# Nanobody variants against a bacterial histidine kinase

Target, a bacterial histidine kinase or one domain of it: MAQYLDVIILDDDPIVCRVLKEIVTSFYDWGSVHTFTDFLEARTYCFERDTSVAIFILDVFLNDKSAFDFINEIKLHYPMAPQDTVVITGQASDDVVDLCITTGVNHLFEKPVRRYALQLAIRAIASKYISFAQKLMQDPDFAADVKRLESRD

Starting nanobody: QVQLVESGGALVQPGGSLRLSCAASGFTFSNSADRWYRQAPGKEREWVAGIWVSDGTIKYEDSVKGRFTISRDDARNTVYLQMNSLKPEDTAVYYCAKSPIIDGDIGSDYWGQGTQVTVSS

The predicted pose of the binder on its target:
Amino acid sequence: MAQYLDVIILDDDPIVCRVLKEIVTSFYDWGSVHTFTDFLEARTYCFERDTSVAIFILDVFLNDKSAFDFINEIKLHYPMAPQDTVVITGQASDDVVDLCITTGVNHLFEKPVRRYALQLAIRAIASKYISFAQKLMQDPDFAADVKRLESRD
Amino acid sequence: QVQLVESGGALVQPGGSLRLSCAASGFTFSNSADRWYRQAPGKEREWVAGIWVSDGTIKYEDSVKGRFTISRDDARNTVYLQMNSLKPEDTAVYYCAKSPIIDGDIGSDYWGQGTQVTVSS
Repeated sequence: MAQYLDVIILDDDPIVCRVLKEIVTSFYDWGSVHTFTDFLEARTYCFERDTSVAIFILDVFLNDKSAFDFINEIKLHYPMAPQDTVVITGQASDDVVDLCITTGVNHLFEKPVRRYALQLAIRAIASKYISFAQKLMQDPDFAADVKRLESRD
Repeated sequence: QVQLVESGGALVQPGGSLRLSCAASGFTFSNSADRWYRQAPGKEREWVAGIWVSDGTIKYEDSVKGRFTISRDDARNTVYLQMNSLKPEDTAVYYCAKSPIIDGDIGSDYWGQGTQVTVSS
């Protein structure tokens, strides 16, 4: 069981943070949901946690910085952060899409966003750690197959 | 189509008061995150105050707590910002924004054009 697969929400609007927290907590059982309106406070929190794994929900624009700045600042301590991030934006411009591609962010939502689509994206990220880890521990043949993917020359 | 129009911005001396209004026309939202942002010249836009319509939760940025009050008149589809004890650092263009929530889904953001507030001695 993943004891602390937390969801970290960063948006400069505390009301938006509350809405996102309610959407996540309505279904999510694998960790706590934490909200931040301040970029540096969120970063400090991420470095103080005793794990290198979390799910991130980020607004693209965070005052004078971006979601992509945040991901770049934490990814040495959270090596899966780009893949474990959901980005939500009012406008998915070509620039935002290009930054997702170059940063490795696979989950981009342009508003309007159906809550179930957001919930499914979060569940997909969580399944990597919860279902995939269990399968690796319980199925040696599967684990061997996965390990061979690492050694592709 | 939804349109938001801010009004009430003016020149005022420090310590003065203003009441900003944000009237919405077009569709109305039974549930939304209604907010005020401001942008001073040469600075980034910053969040000031917000109200969560469904349960009436209100939040303020720390520098305006106790001085500003956000409220809503549902009958007029209008959100207000009462600004008291104004300071020169409150000088900015003030924008209202609405982000509707429809059956739990996150709607598009709607923004007004802004109203200028100037606080000078």

The site centred on a target helix bearing Pro14, Ile15, Arg18, Val19 and Ile23, flanked by Asp13 and a basic stretch from Lys111 to Arg115. The nanobody's CDR1 and CDR2 loops met the start of the helix, its framework reached Asp13, Pro14, Asn63 and Asp64, and CDR3 spanned the helix and the basic stretch. Numbering is sequential along each chain, not by an antibody scheme.

All structures and binding outcomes here were computed, and none was measured. Each variant was made from the best design so far, the incumbent, and compared with it.

## The charged rim around Arg18 and the basic stretch

The first variant put tyrosine in place of CDR3's Ser108, which had only grazed the target's Lys111 and Pro112. The result was a predicted loss. Tyrosine kept just a faint contact with Pro112, so the ring apparently added bulk without finding a surface to rest on.

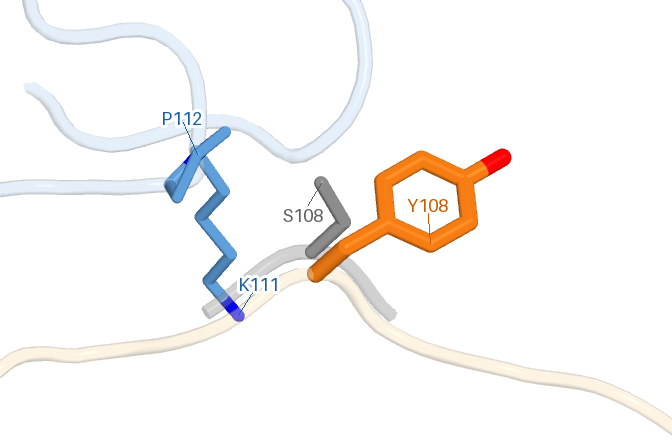
Tyrosine (orange) in place of Ser108 (gray), with the target's Lys111 and Pro112 in blue. In every panel, a dashed line is a polar contact in that particular model; only those that persist from model to model count as bonds in the text.

Phenylalanine went in place of Asp103, a CDR3 residue in marginal contact with the target's Arg115. This variant was predicted to bind worse. Its backbone hydrogen-bonded to Arg115, and the binder's Ile106 gained packing against the target's Val19 and Leu20. Losing a negative charge near the basic stretch may have outweighed those additions.

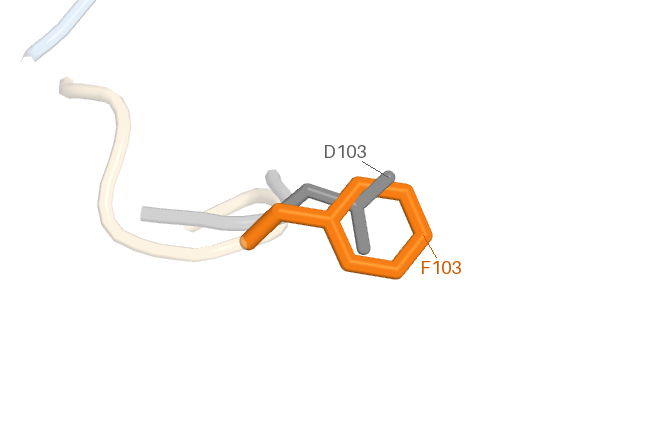
Phenylalanine in place of Asp103, with no target residue near enough to draw.

In CDR2, asparagine in place of Asp55 altered a residue that formed a salt bridge with the target's Arg18. Predicted binding was about the same, and the change was not kept. The neutral amide only brushed Arg18 and Glu22. Perhaps the bridge was worth little, or its loss was offset by less repulsion from Glu22.

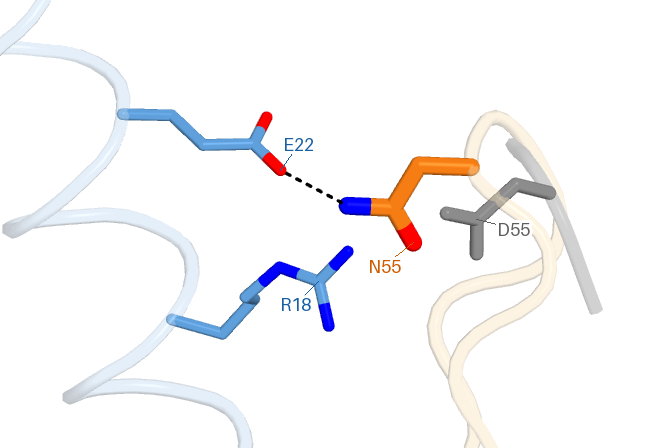
Asparagine in place of Asp55, beside the target's Arg18 and Glu22.

Tyrosine was tried in place of CDR3's Asp105, which lay against the target's Arg114 and hydrogen-bonded to the backbone of Arg115. A large predicted loss followed. The variant could not be placed reliably on the target, leaving the cause uncertain, though a small acid plausibly suited these arginines better than a bulky ring.

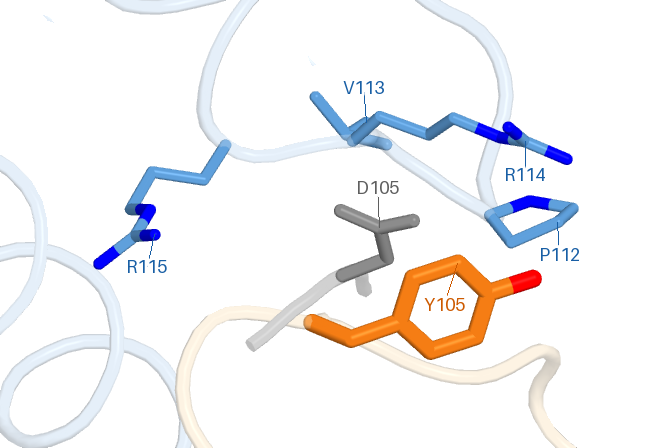
Tyrosine in place of Asp105, with target residues Pro112 to Arg115.

## CDR3 around the target's Lys111

Isoleucine went in place of Ser99, which had no consistent contact with the target. The predicted gain was large, and this variant became the incumbent. Ile99 itself only skimmed the target's Lys111, but the binder's Ile106 now packed against Val19 and Leu20 on the helix. The binder's Asp109 stopped packing against Lys111 while keeping its salt bridge. The branched, hydrophobic side chain may have acted indirectly, bracing CDR3 in a shape that fitted the site.

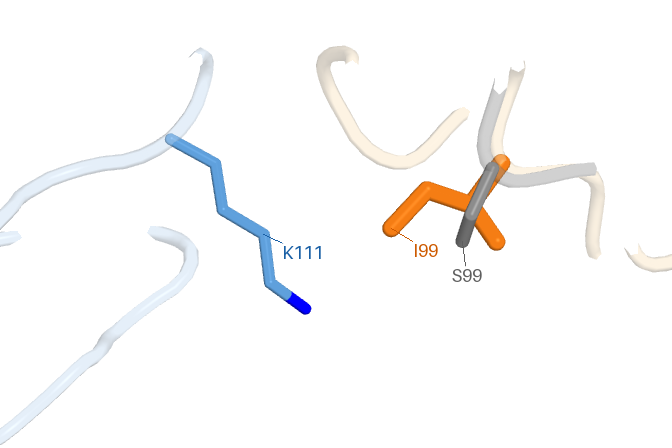
Isoleucine in place of Ser99, near the target's Lys111.

With Ile99 carried forward, the next change was asparagine in place of Asp109, the salt-bridge partner of the target's Lys111. It was predicted to bind worse. Asparagine hardly reached the lysine, and since the two side chains are similar in size, the missing charge was the likely cause.

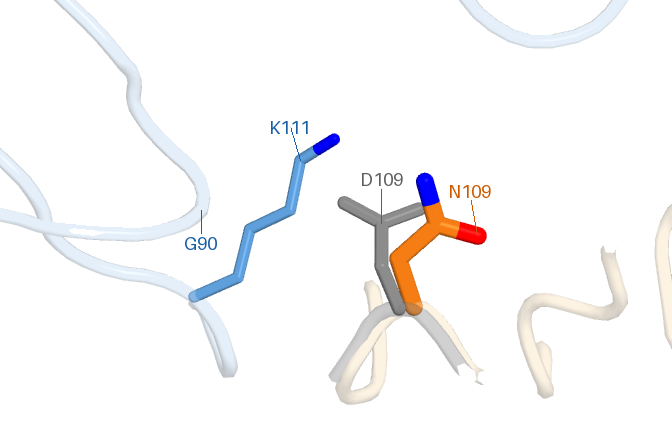
Asparagine in place of Asp109, with the target's Gly90 and Lys111.

Another variant had tyrosine in place of Ile106. The isoleucine nestled among the target's Val19, Leu20, Ile23 and Lys111, and its backbone hydrogen-bonded to that of Val113. This brought a large predicted loss. Tyrosine retained only the Val19 contact. Elsewhere, the binder's Tyr37 gained a hydrogen bond to the target's Asp13, but binder Glu44 lost its packing against target Asp64, and binder Asp103 lost a backbone hydrogen bond to target Arg115. The ring probably fitted the hydrophobic patch poorly and shifted the nanobody.

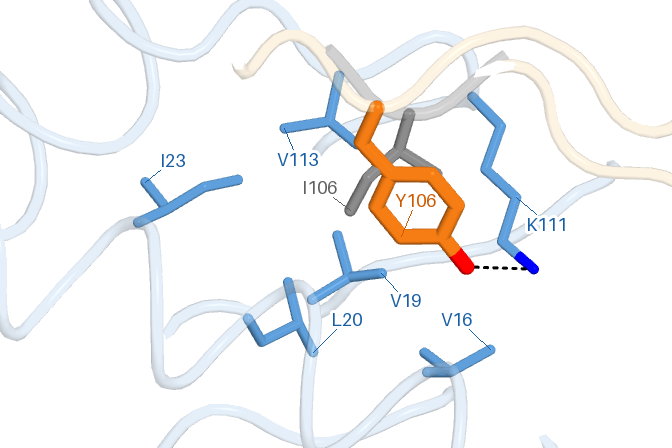
Tyrosine in place of Ile106, among the target's Val19, Leu20, Ile23, Lys111 and Val113.

## CDR2 beside the target's Ile15

Alanine in place of Gly50 added a methyl group where the binder lightly touched the target's Ile15. The variant was predicted to bind far worse. Alanine packed against Ile15, but the binder's framework residue Trp47 lost its packing against the target's Asp13. Even a methyl may have been enough to wedge these surfaces apart.

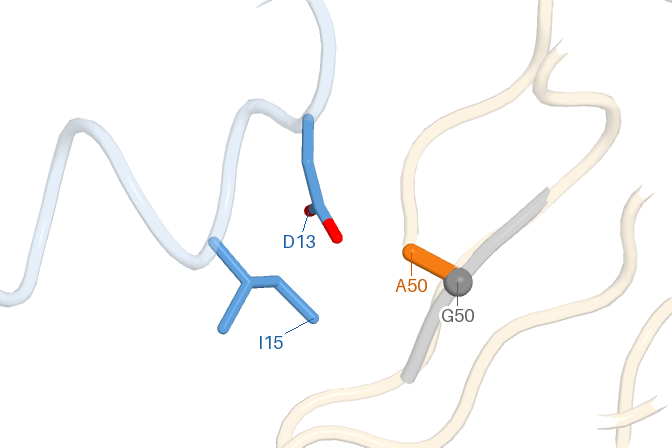
Alanine in place of Gly50, beside the target's Asp13 and Ile15.

Next door, methionine went in place of Ile51, which also made only glancing contact with the target's Ile15. The prediction hardly moved, and the incumbent stayed. Methionine touched Ile15 just as lightly, suggesting that neither side chain contributed much to the interface.

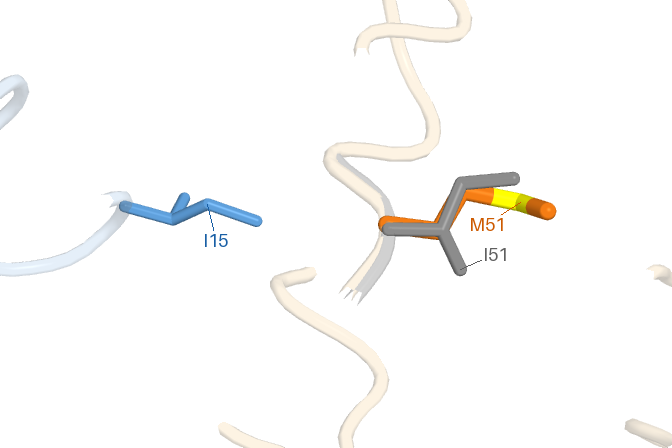
Methionine in place of Ile51, near the target's Ile15.

## CDR3 between the helix and the arginines

Phenylalanine was put in place of Asp105. In this incumbent, the aspartate formed salt bridges with the target's Arg114 and Arg115, besides packing against the former and hydrogen-bonding to the latter's backbone. The predicted loss was large. Phenylalanine lay against Pro112 and Arg114 but made none of those polar contacts.

The binder's Gly104 took over from Asp103 in bonding to Arg115, now backbone to backbone, and its Tyr37 gained a hydrogen bond to the target's Asp13. Its Ile106, however, came away from the target's Val19 and Lys111. As with tyrosine here, a ring seemed a poor substitute for the carboxylate.

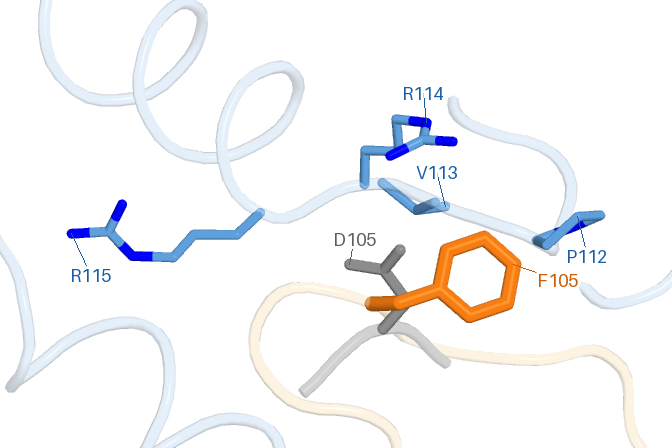
Phenylalanine in place of Asp105, with target residues Pro112 to Arg115.

Arginine went in place of Gly104, which sat just within reach of the target's Ile23 and Arg115. This variant was predicted to bind far worse. The long side chain made only slight contact with those residues and Glu22. Its positive charge may have been unwelcome near Arg115, or the loop may have needed glycine's small size and backbone freedom.

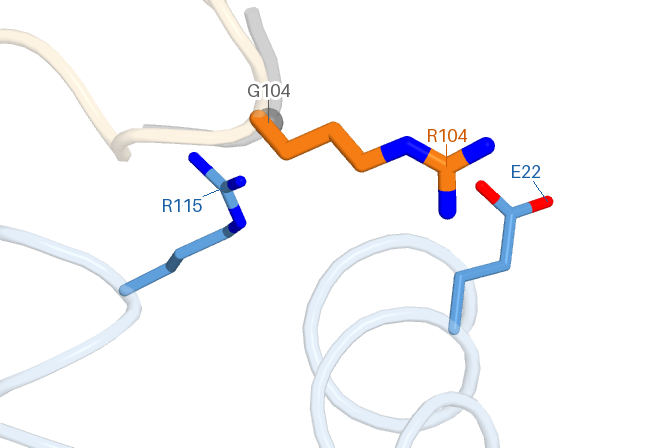
Arginine in place of Gly104, with the target's Glu22 and Arg115.

Aspartate in place of Ile106 put a charge where the binder had packed against the target's Val19, Leu20, Ile23 and Lys111. The outcome was a large predicted loss, with no dependable model of the complex. Burying a carboxylate among hydrocarbon side chains is costly, and the nearby lysine presumably could not compensate.

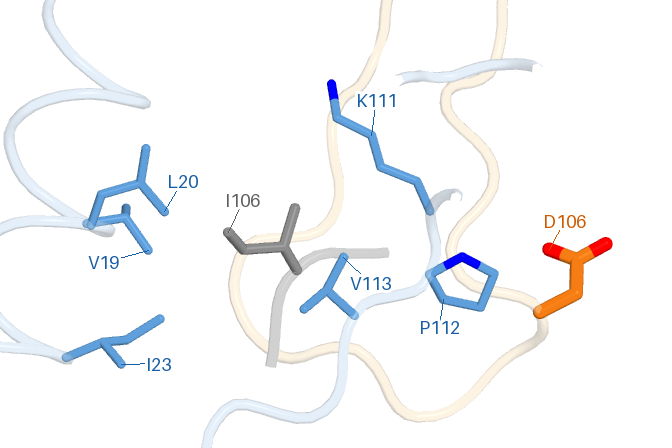
Aspartate in place of Ile106, overlaid on the incumbent's pose near the target's Val19, Leu20, Ile23 and Lys111.

Alanine was then tried in place of Gly104, at the fringe of the target's Ile23 and Arg115. Predicted binding was far worse, and the variant's position on the target was unresolved. Because a small neutral residue shared arginine's fate, charge alone was an unlikely explanation. More probably, the loop needed a conformation or a close fit that only glycine allowed.

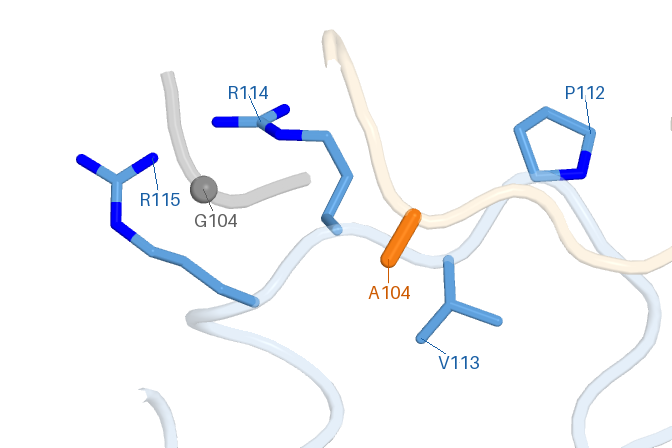
Alanine in place of Gly104, overlaid on the incumbent's pose beside target residues Pro112 to Arg115.

Threonine in place of Ser108 modestly enlarged a residue that grazed the target's Lys111 and Pro112. Predicted binding was essentially unchanged, so serine stayed. Threonine made the same light contacts. This position seemed to have room for an extra methyl, though not for tyrosine's ring.

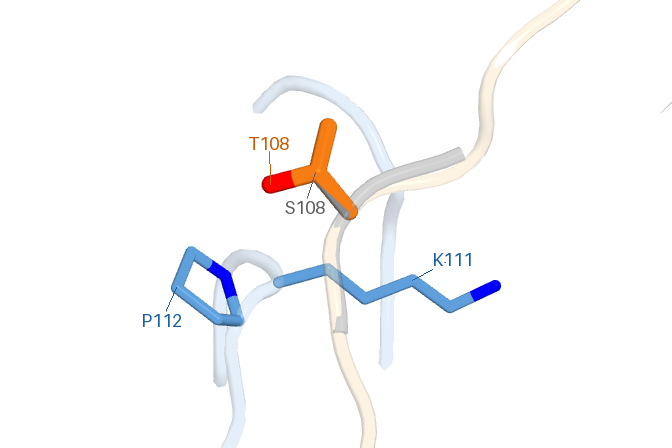
Threonine in place of Ser108, beside the target's Lys111 and Pro112.

## CDR1 and CDR3 along the helix

In CDR1, valine went in place of Ala33, which rested against the target's Ile15. This gave a predicted gain, and the variant became the incumbent, carrying both Val33 and Ile99. Valine kept the Ile15 contact, and the binder's Lys59 now packed there too. Binder Tyr37 gained a hydrogen bond to target Asp12, while binder Arg35 lost its packing against target Asp13 but kept the salt bridge. A slightly larger hydrophobic group probably covered Ile15 more fully.

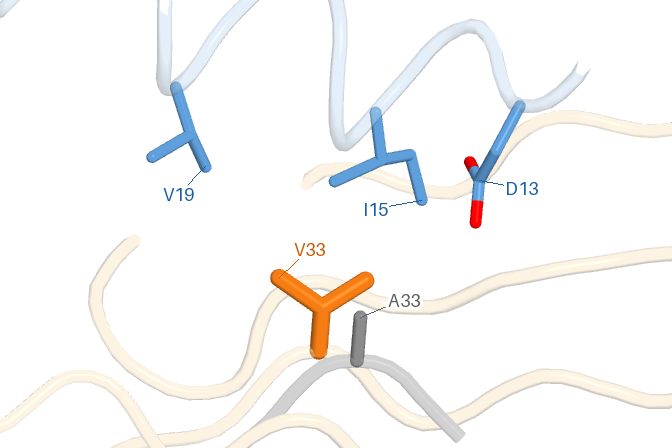
Valine in place of Ala33, with the target's Asp13, Ile15 and Val19.

Leucine was put in place of CDR3's Gly107, which lightly touched the target's Lys111 and Pro112. It was predicted to bind far worse. No trustworthy arrangement of the complex emerged, so contacts could not explain the result. A bulky side chain here may have crowded the target and displaced the binder's neighbouring Ile106.

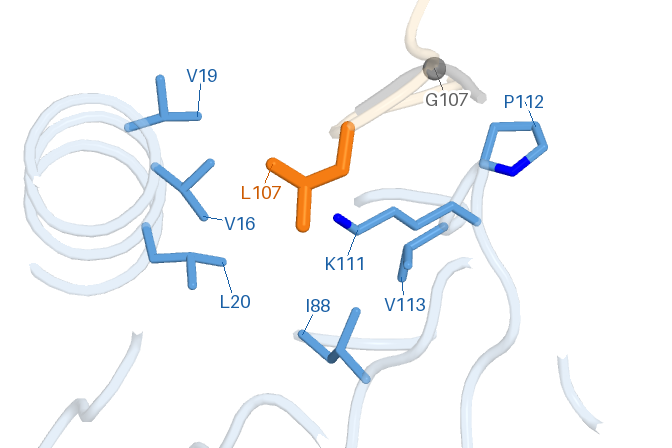
Leucine in place of Gly107, with target residues including Val16, Leu20, Lys111 and Pro112.

Phenylalanine went in place of Ile106, which still packed against the target's Val19, Leu20, Ile23 and Lys111 and shared a backbone hydrogen bond with Val113. A large predicted loss resulted, and the binding pose was uncertain. Taken with tyrosine and aspartate, this suggested that the patch needed isoleucine's compact, branched shape as well as its hydrophobicity.

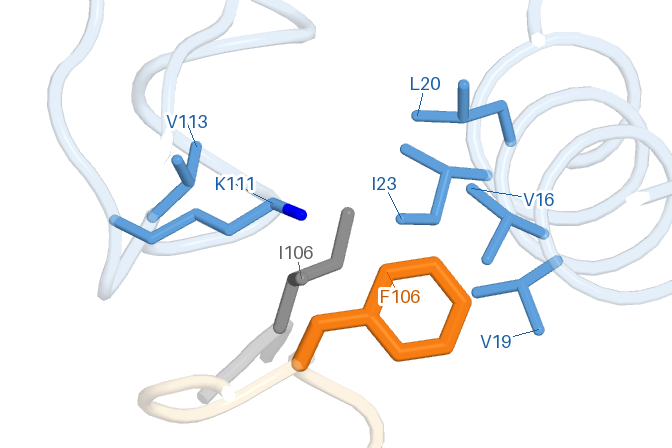
Phenylalanine in place of Ile106, overlaid on the incumbent's pose near the target's Val19, Leu20, Ile23 and Val113.

## The whole interface

The best design carried valine in place of Ala33 and isoleucine in place of Ser99, and was predicted to bind far better than the start, with a confidently modelled interface.

Its sequence: QVQLVESGGALVQPGGSLRLSCAASGFTFSNSVDRWYRQAPGKEREWVAGIWVSDGTIKYEDSVKGRFTISRDDARNTVYLQMNSLKPEDTAVYYCAKIPIIDGDIGSDYWGQGTQVTVSS

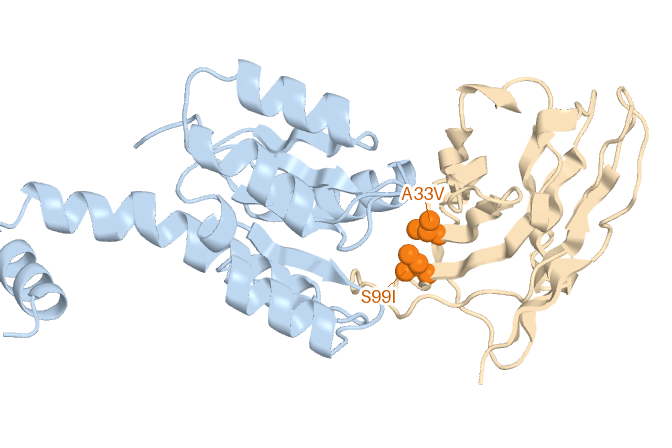
The final complex, with the target pale blue, the binder pale orange, and the binder's Val33 and Ile99 as orange spheres.

The predictions favored branched aliphatic side chains at three binder positions: Ile106 against the target's Val19, Leu20 and Ile23, Val33 against its Ile15, and Ile99, probably as a support for CDR3. They also favored acids facing the basic stretch, with binder Asp105 by Arg114 and Arg115, and binder Asp109 by Lys111. The charge on the binder's Asp55 mattered less. Its Arg35, Trp47 and Trp52 contacted the target from Asp13 along the helix, but were never varied.

The changes to avoid, by these predictions, were rings at binder positions 103, 105, 106 and 108, an acid at 106, loss of the charge at 109, and side chains in place of Gly50, Gly104 or Gly107. New contacts alone did not ensure a predicted gain. The models favored a snug hydrophobic fit that left those glycines and the CDR3 acids intact.